# Designing a nanobody against alpha-crystallin B chain

The surface that this nanobody covers on alpha-crystallin B chain, a small heat shock protein, is built around a beta strand and the loop leading into it, with charged and hydrophobic side chains lying close together. Every structure and outcome described here is predicted, and none rests on a binding measurement.

Target sequence: MRLEKDKFSVNLNVKHFSPEELKVKVLGDMIEVHGKHEERQDEHGFVTREFNRKYRVPADVDPLSITSSLSSDGVLTVNGPRKQADIPERTIPISREEKPAIAGAQRK

Starting nanobody sequence: QVQLVESGGGLVQAGGSLRLSCAASGSMFGLISRGWYRQAPGKQRELVAAIYVSGEIDYADSVKGRFTISRDNAKNTVYLQMNSLKPGDTAVYYCNLKLDRDGINEHYWGQGTQVTVSS

A model of the two together, with the target as the first chain:
Amino acid sequence: MRLEKDKFSVNLNVKHFSPEELKVKVLGDMIEVHGKHEERQDEHGFVTREFNRKYRVPADVDPLSITSSLSSDGVLTVNGPRKQADIPERTIPISREEKPAIAGAQRK
Amino acid sequence: QVQLVESGGGLVQAGGSLRLSCAASGSMFGLISRGWYRQAPGKQRELVAAIYVSGEIDYADSVKGRFTISRDNAKNTVYLQMNSLKPGDTAVYYCNLKLDRDGINEHYWGQGTQVTVSS
């Protein structure tokens, strides 16, 4: 799991799974990643794999902004933008002109 | 990859004995448990005996006192000694290796060995 100034991301090596065998859910402030594949036969037997991972969504990330992608080399990335709380904010004083002309200029 | 090779199955009269062996090879870095499962025609695969990571041993109620699981870690081999065999023990017996590697649960199974108990 990685936190940068402008984004949140999780990277998982899921090379053994196809997209159909993976499920990514966002439930409240939690991301759940589940992978499971059915029996795969080879000449010596068969294997199944399953995992479940949980990650907390940071407070400054909107859960609805979270997306996921699977790379061709098997890396599942789950990410979303962070609110940039470290950007400085400065209130600019309003000076008065001889004739009041501030109507229509309003910031929220 | 992990490969499992079972041996020791066959045809035996009721009351007889068989000893199954399962050698494991390949990359087995992680927490490992070993077991034997069986599957009779038309039934689901069921646990027969297991040795867990802790060393604890578990048996199905139907085989307690008759079957003994053991392992030789130096040879990566697990054994199932089956005594006082009954016709109801007839099944394909699968050796199992469960490996927790990097939080992924991997379940490896051999091809199975047939055990047939006749009257």

Residues are numbered sequentially along each chain, without an antibody numbering scheme. In the starting model, the binder's CDR3 and the framework just after it run alongside the target strand. Binder N105, H107 and W109 pair backbone to backbone with target E50, T48 and F46, respectively. Around this pairing, binder I104 rests on target R49 and F51, binder E106 forms a salt bridge with R49, and binder Y108 lies against target V47. The backbone of binder D102 hydrogen-bonds to target R53. From the framework, Q3 and Q111 touch target H44, while R45 meets target F46 and forms a salt bridge with target E39.

Each mutant is made from the running best, initially the starting design, and is compared with it. All substitutions are in the binder.

1. N105->S is neither favored nor disfavored by the calculation. Asparagine holds target E50 through a hydrogen bond between the two backbones, and serine keeps that bond. A main-chain contact can survive a change of side chain, which probably explains why the smaller residue serves about as well. The starting design remains the running best.

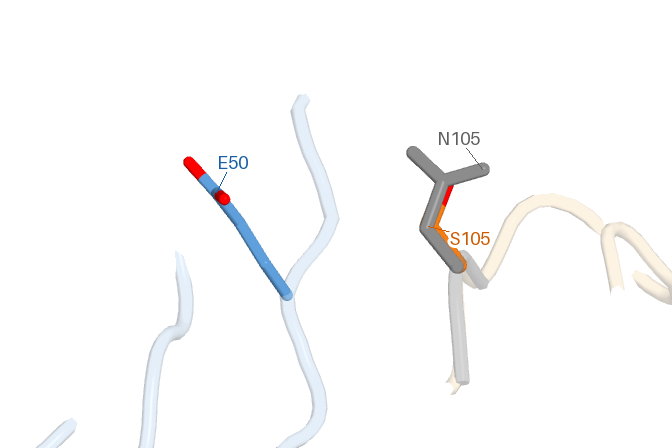
N105->S beside target E50, with the old side chain in gray, the new one in orange and the target in blue. Here and below, any dashes link polar atoms that lie close in one sampled model; some don't hold up in repeat predictions, and the text doesn't count them.

2. I104->V comes out about level by the score and is not kept. Isoleucine lies against target R49 and F51, whereas valine, one carbon smaller, retains only F51. Both are branched and hydrophobic, so this character, together with the F51 contact, may matter more than the extra reach to R49.

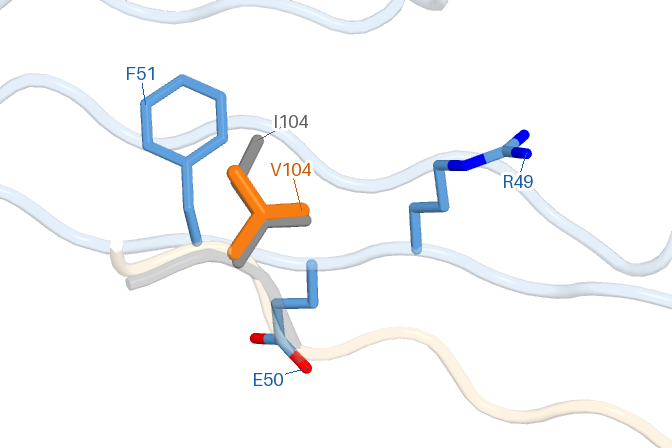
I104->V with target R49, E50 and F51.

3. I104->K is disfavored by the calculation. Where isoleucine sat against target R49 and F51, there are no dependable new contacts to examine, because the mutant cannot be placed on the target with confidence. A plausible reading is that lysine suits the aromatic ring less well and brings a positive charge close to the arginine. I104 stays.

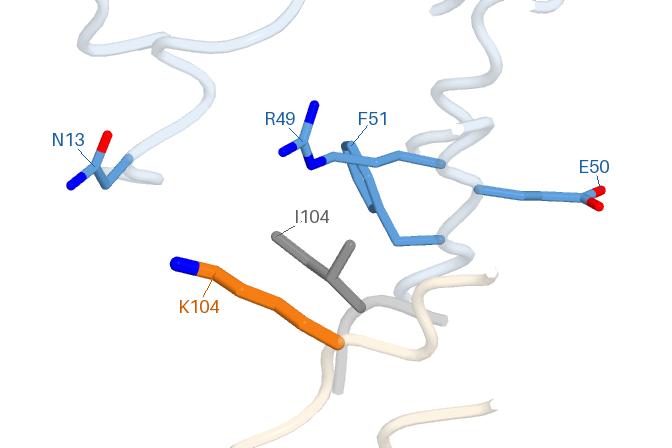
I104->K overlaid on the earlier design's pose, with target N13, R49, E50 and F51.

4. By the score, E106->D is inferior to the running best. Glutamate lies along target R49 and forms a salt bridge with it, but with aspartate the binding geometry becomes uncertain. Aspartate has the same charge on a side chain one methylene shorter, so negative charge alone is evidently not enough. The loss may be one of reach or of nonpolar surface against R49.

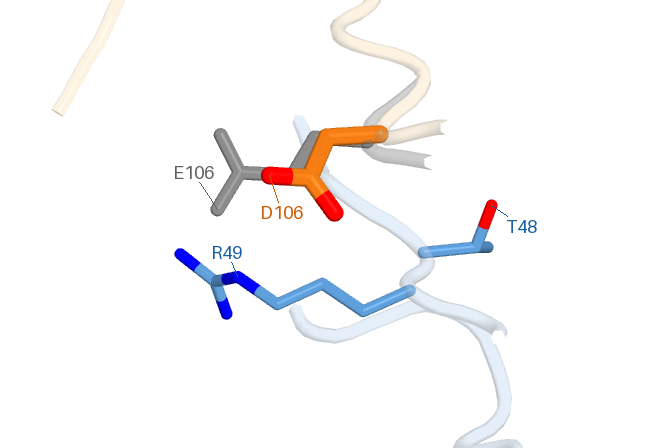
E106->D superimposed on the earlier design's pose, near target T48 and R49.

5. The combination D102->W + E106->D + Y108->A is disfavored by the calculation. The original residues contact target R53, R49 and V47, respectively, and no reliable arrangement emerges for their replacements. Since E106->D is unfavorable alone, it could account for the result. Alanine would also offer V47 much less surface than tyrosine does, but this mutant cannot separate that effect from the others.

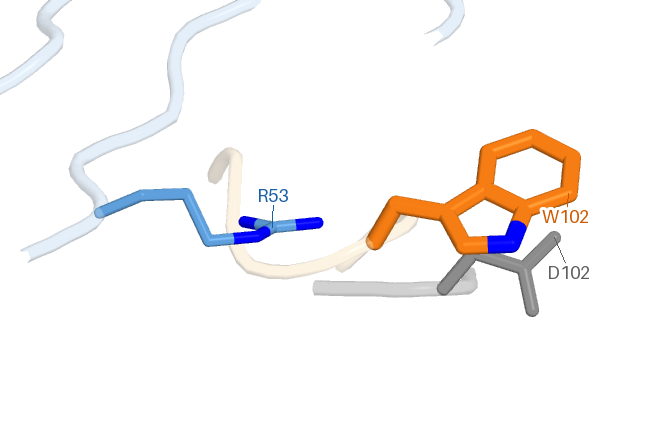
D102->W laid onto the earlier design's pose, with target R53.

6. D102->Y + I104->P + Y108->K is inferior by the score. These positions previously met target R53, R49, F51 and V47, and the model now leaves the binder's position in doubt. Proline restricts the backbone just beside the paired strand, tyrosine removes a negative charge, and lysine puts a positive one near a hydrophobic target residue. Any of these might contribute, and none can be singled out.

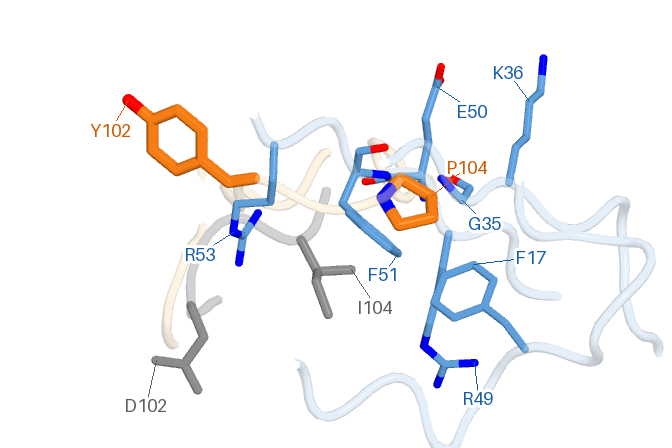
D102->Y and I104->P on the earlier design's pose, among target residues including F17, R49, F51 and R53.

7. The calculation disfavors D102->P. Aspartate makes its hydrogen bond to target R53 through the backbone, which might make its side chain seem expendable. Proline, however, changes the backbone too, removing the amide hydrogen and limiting rotation. The predicted complex is too uncertain to show whether this constraint or the loss of aspartate is responsible.

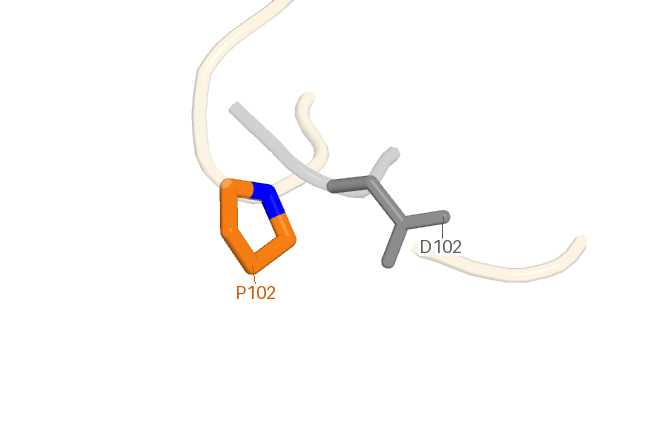
D102->P overlaid on the earlier design's pose, with no target residue near enough to draw.

8. D102->I is inferior to the running best by the score. No trustworthy placement is found, so the fate of the bond to target R53 is unknown. Isoleucine has an ordinary backbone amide, which makes proline's peculiarities an incomplete explanation for this position. Aspartate itself may help, by supporting the turn of CDR3 or by supplying negative charge near R53.

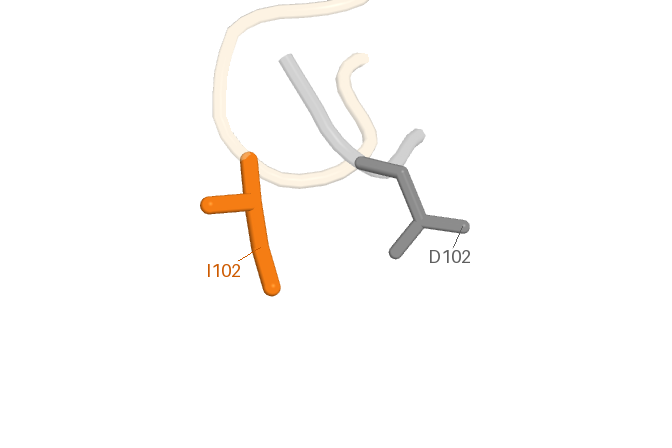
D102->I on the earlier design's pose, with no target residue within drawing distance.

9. Made alone, D102->W is disfavored by the calculation. The modelled complex again loses definition, and no new contact can be identified in place of the bond to target R53. Proline, isoleucine and tryptophan differ greatly in shape, but each replaces a small, charged residue with a largely nonpolar one. That shared change is the simplest inferred cause. The running best is still the starting design.

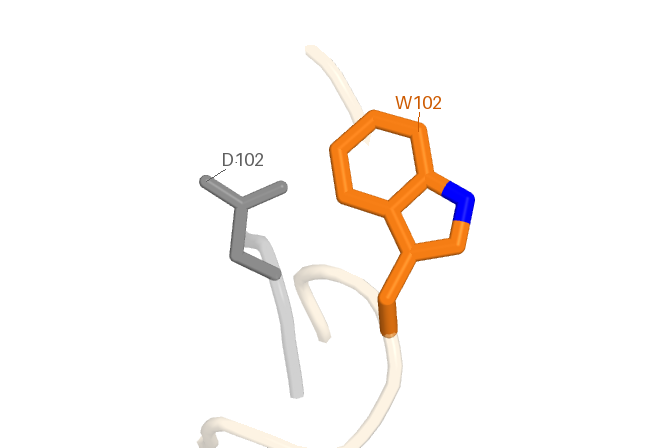
D102->W, with no target residue close enough to appear.

10. M28->T is favored by the calculation and becomes the running best. This position is in CDR1, where neither methionine nor threonine keeps a steady contact with the target. Elsewhere, binder I104 gains a contact with target F17. An indirect effect on how the loops sit is possible, but the contacts at position 28 do not explain the gain.

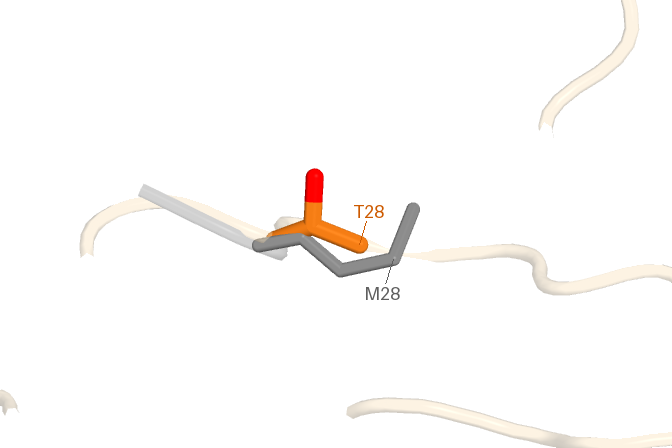
M28->T, with no target residue near enough to be shown.

11. D102->W + E106->Q + H107->G is far inferior by the score. In the running best, these positions provide the hydrogen bond to target R53, the salt bridge to R49 and the backbone pairing with T48. The mutant has no well-defined position on the target. It includes a substitution already disfavored alone, neutralizes E106 and puts flexible glycine into a paired strand, although the share due to each is unknown. It is set aside.

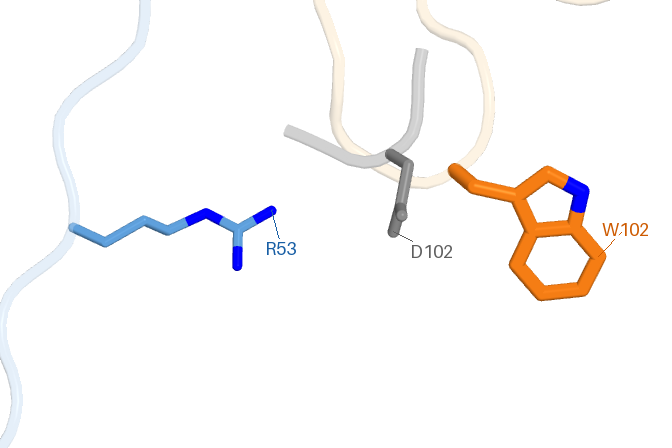
D102->W superimposed on the earlier design's pose, beside target R53.

12. The calculation strongly disfavors I104->R. Isoleucine at this stage touches target F17, R49 and F51, while the arginine mutant cannot be positioned reliably. With valine tolerated and both lysine and arginine disfavored, the site appears to prefer a compact hydrophobic group to a long, positively charged one. The design carrying only M28->T remains the running best.

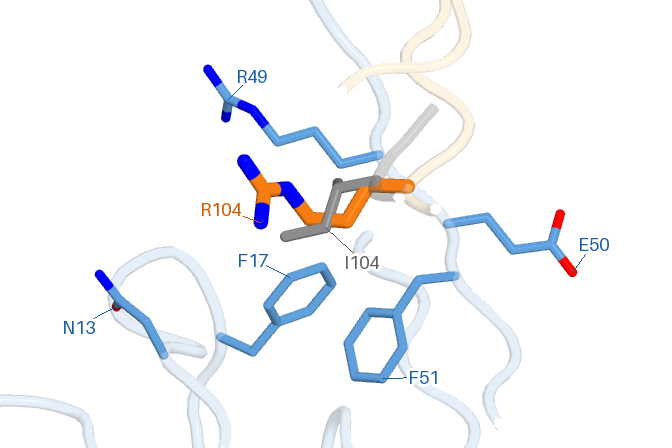
I104->R among target N13, F17, R49, E50 and F51.

13. G103->F is far superior by the score. Glycine only grazes target E50, F51 and R53, whereas phenylalanine settles against L12, V14, F51 and R53. The ring thus extends the interface from the paired strand to a neighboring segment of the target. Covering hydrophobic surface that glycine leaves open is the likely source of the gain, and it shows why a position with little contact can be worth exploring. F103 joins T28 in the running best.

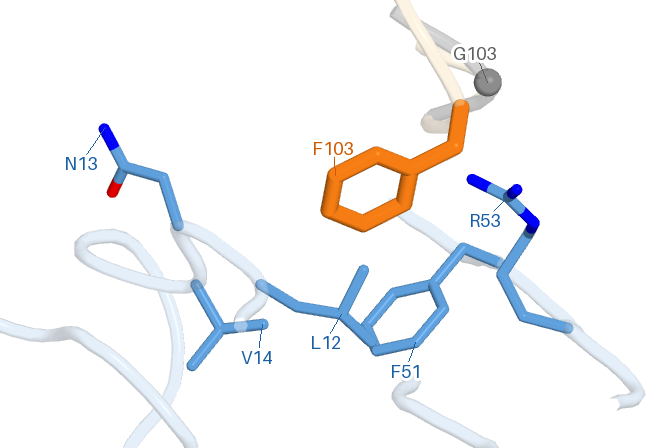
G103->F with target L12, N13, V14, F51 and R53.

14. F103->Y is disfavored by the calculation. Tyrosine keeps the contacts with target L12, F51 and R53 and adds a hydrogen bond to the backbone of target N13, but it loses V14. Binder Q3 also gains a hydrogen bond to target H44. Added hydrogen bonds need not improve predicted binding: here they may fail to repay the lost hydrophobic contact and the cost of taking a hydroxyl out of water. Phenylalanine is retained.

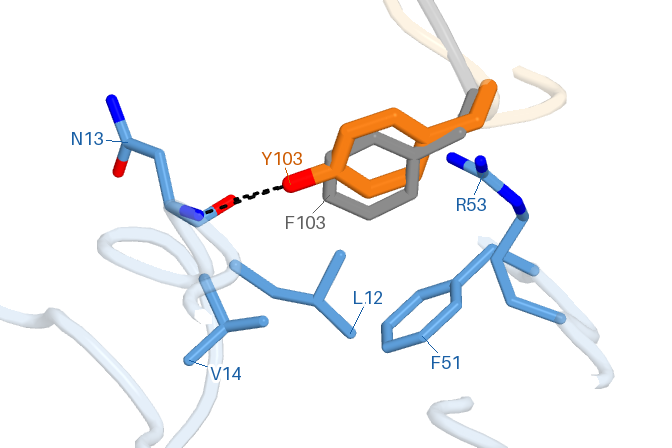
F103->Y beside target L12, N13, V14, F51 and R53.

15. R101->E + E106->I + H107->T is superior by the score, and all three substitutions enter the running best. Position 101 has no lasting target contact before or after. Isoleucine at 106 gives up the salt bridge but still lies against target R49, and threonine at 107 preserves the backbone bond to target T48. Binder R45 loses its contact with target F46. Isoleucine and threonine are beta-branched residues that suit strands, so they may steady the pairing, while E101 may offset the negative charge removed at 106. No single substitution can take the credit, but the salt bridge to R49 is dispensable in this combination.

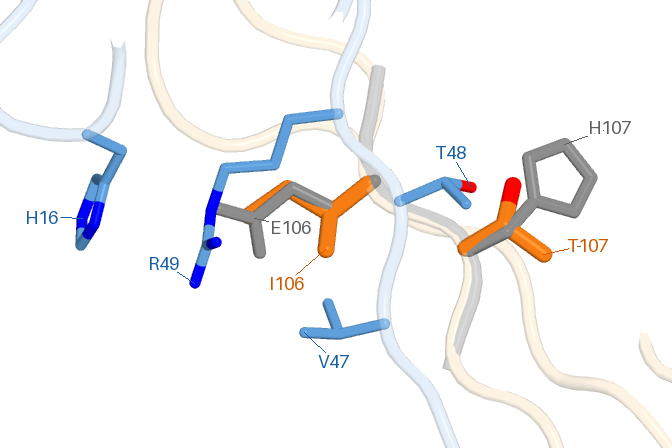
E106->I and H107->T with target H16, V47, T48 and R49.

16. N105->G leaves the score essentially unchanged. The backbone hydrogen bond to target E50 persists even with the side chain gone. This agrees with the serine mutant and suggests that position 105 contributes mainly through its main chain. The running best keeps N105.

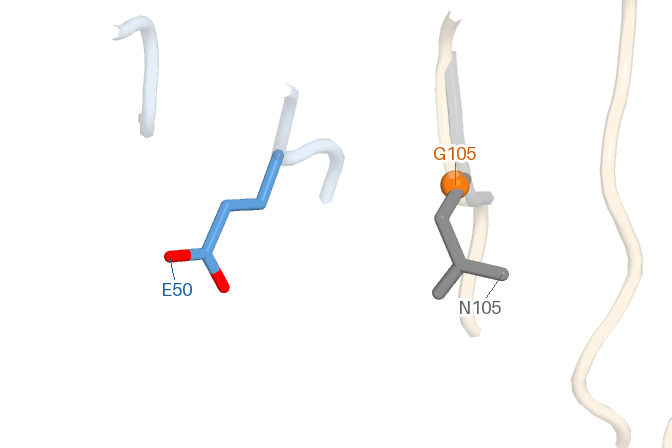
N105->G next to target E50.

17. F103->M + I104->V + N105->R is strongly disfavored by the calculation. Methionine touches only target R53, giving up the contacts that phenylalanine makes with L12, V14 and F51. Valine still meets target R49 and F51, arginine keeps the backbone bond to E50, and binder R45 regains target F46. The contacts point toward the loss of the aromatic ring, though that substitution is not isolated and the added positive charge at 105 could also matter. The mutant is not carried forward.

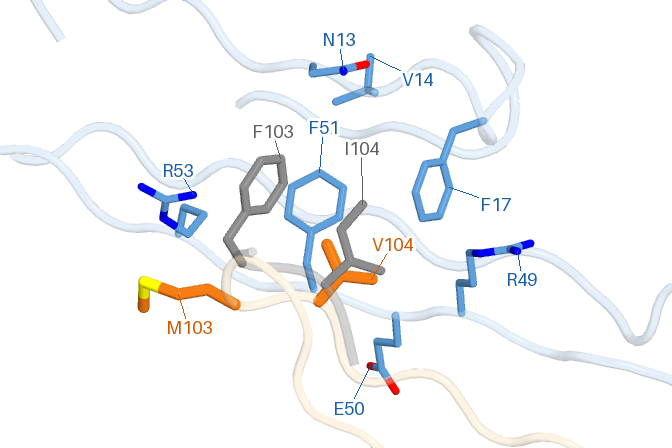
F103->M and I104->V among target residues including V14, F17, R49, F51 and R53.

The best design overall carries M28->T + R101->E + G103->F + E106->I + H107->T. It is far superior to the starting design by the score, and its interface is predicted with confidence.

Final nanobody sequence: QVQLVESGGGLVQAGGSLRLSCAASGSTFGLISRGWYRQAPGKQRELVAAIYVSGEIDYADSVKGRFTISRDNAKNTVYLQMNSLKPGDTAVYYCNLKLDEDFINITYWGQGTQVTVSS

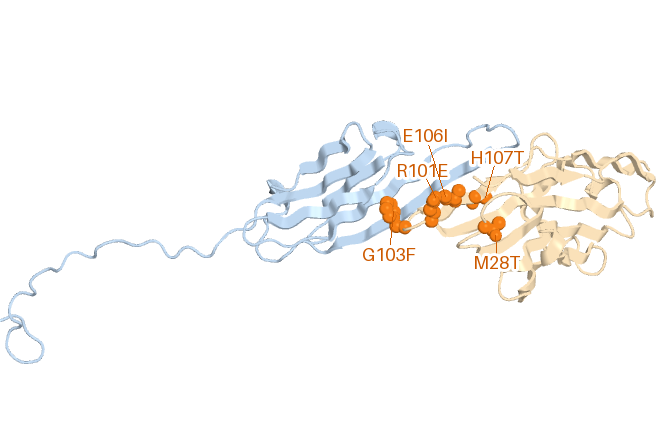
The whole final complex, with the target in pale blue, the binder in pale orange and the side chains that differ from the start as orange spheres.

Against this target, the predictions favor a binder that pairs its backbone with target F46, T48 and E50, through positions 109, 107 and 105, and lays hydrophobic side chains beside that pairing. The clearest preference is for phenylalanine at 103, covering target L12, V14, F51 and R53. Position 104 suits a compact hydrophobic residue, isoleucine or valine, against target F51, while 105 tolerates asparagine, serine or glycine. Isoleucine at 106 and threonine at 107 are favored as a set with glutamate at 101, and threonine at 28 helps without steady contact.

The final model also retains binder Y108 on target V47, W109 on target F46, Q3 and Q111 around target H44, and the salt bridge from binder R45 to target E39, although none of these is tested individually. The predictions argue against nonpolar replacements for D102, lysine or arginine at 104, aspartate at 106, and trading the hydrophobic fit of F103 for the extra hydrogen bond of tyrosine.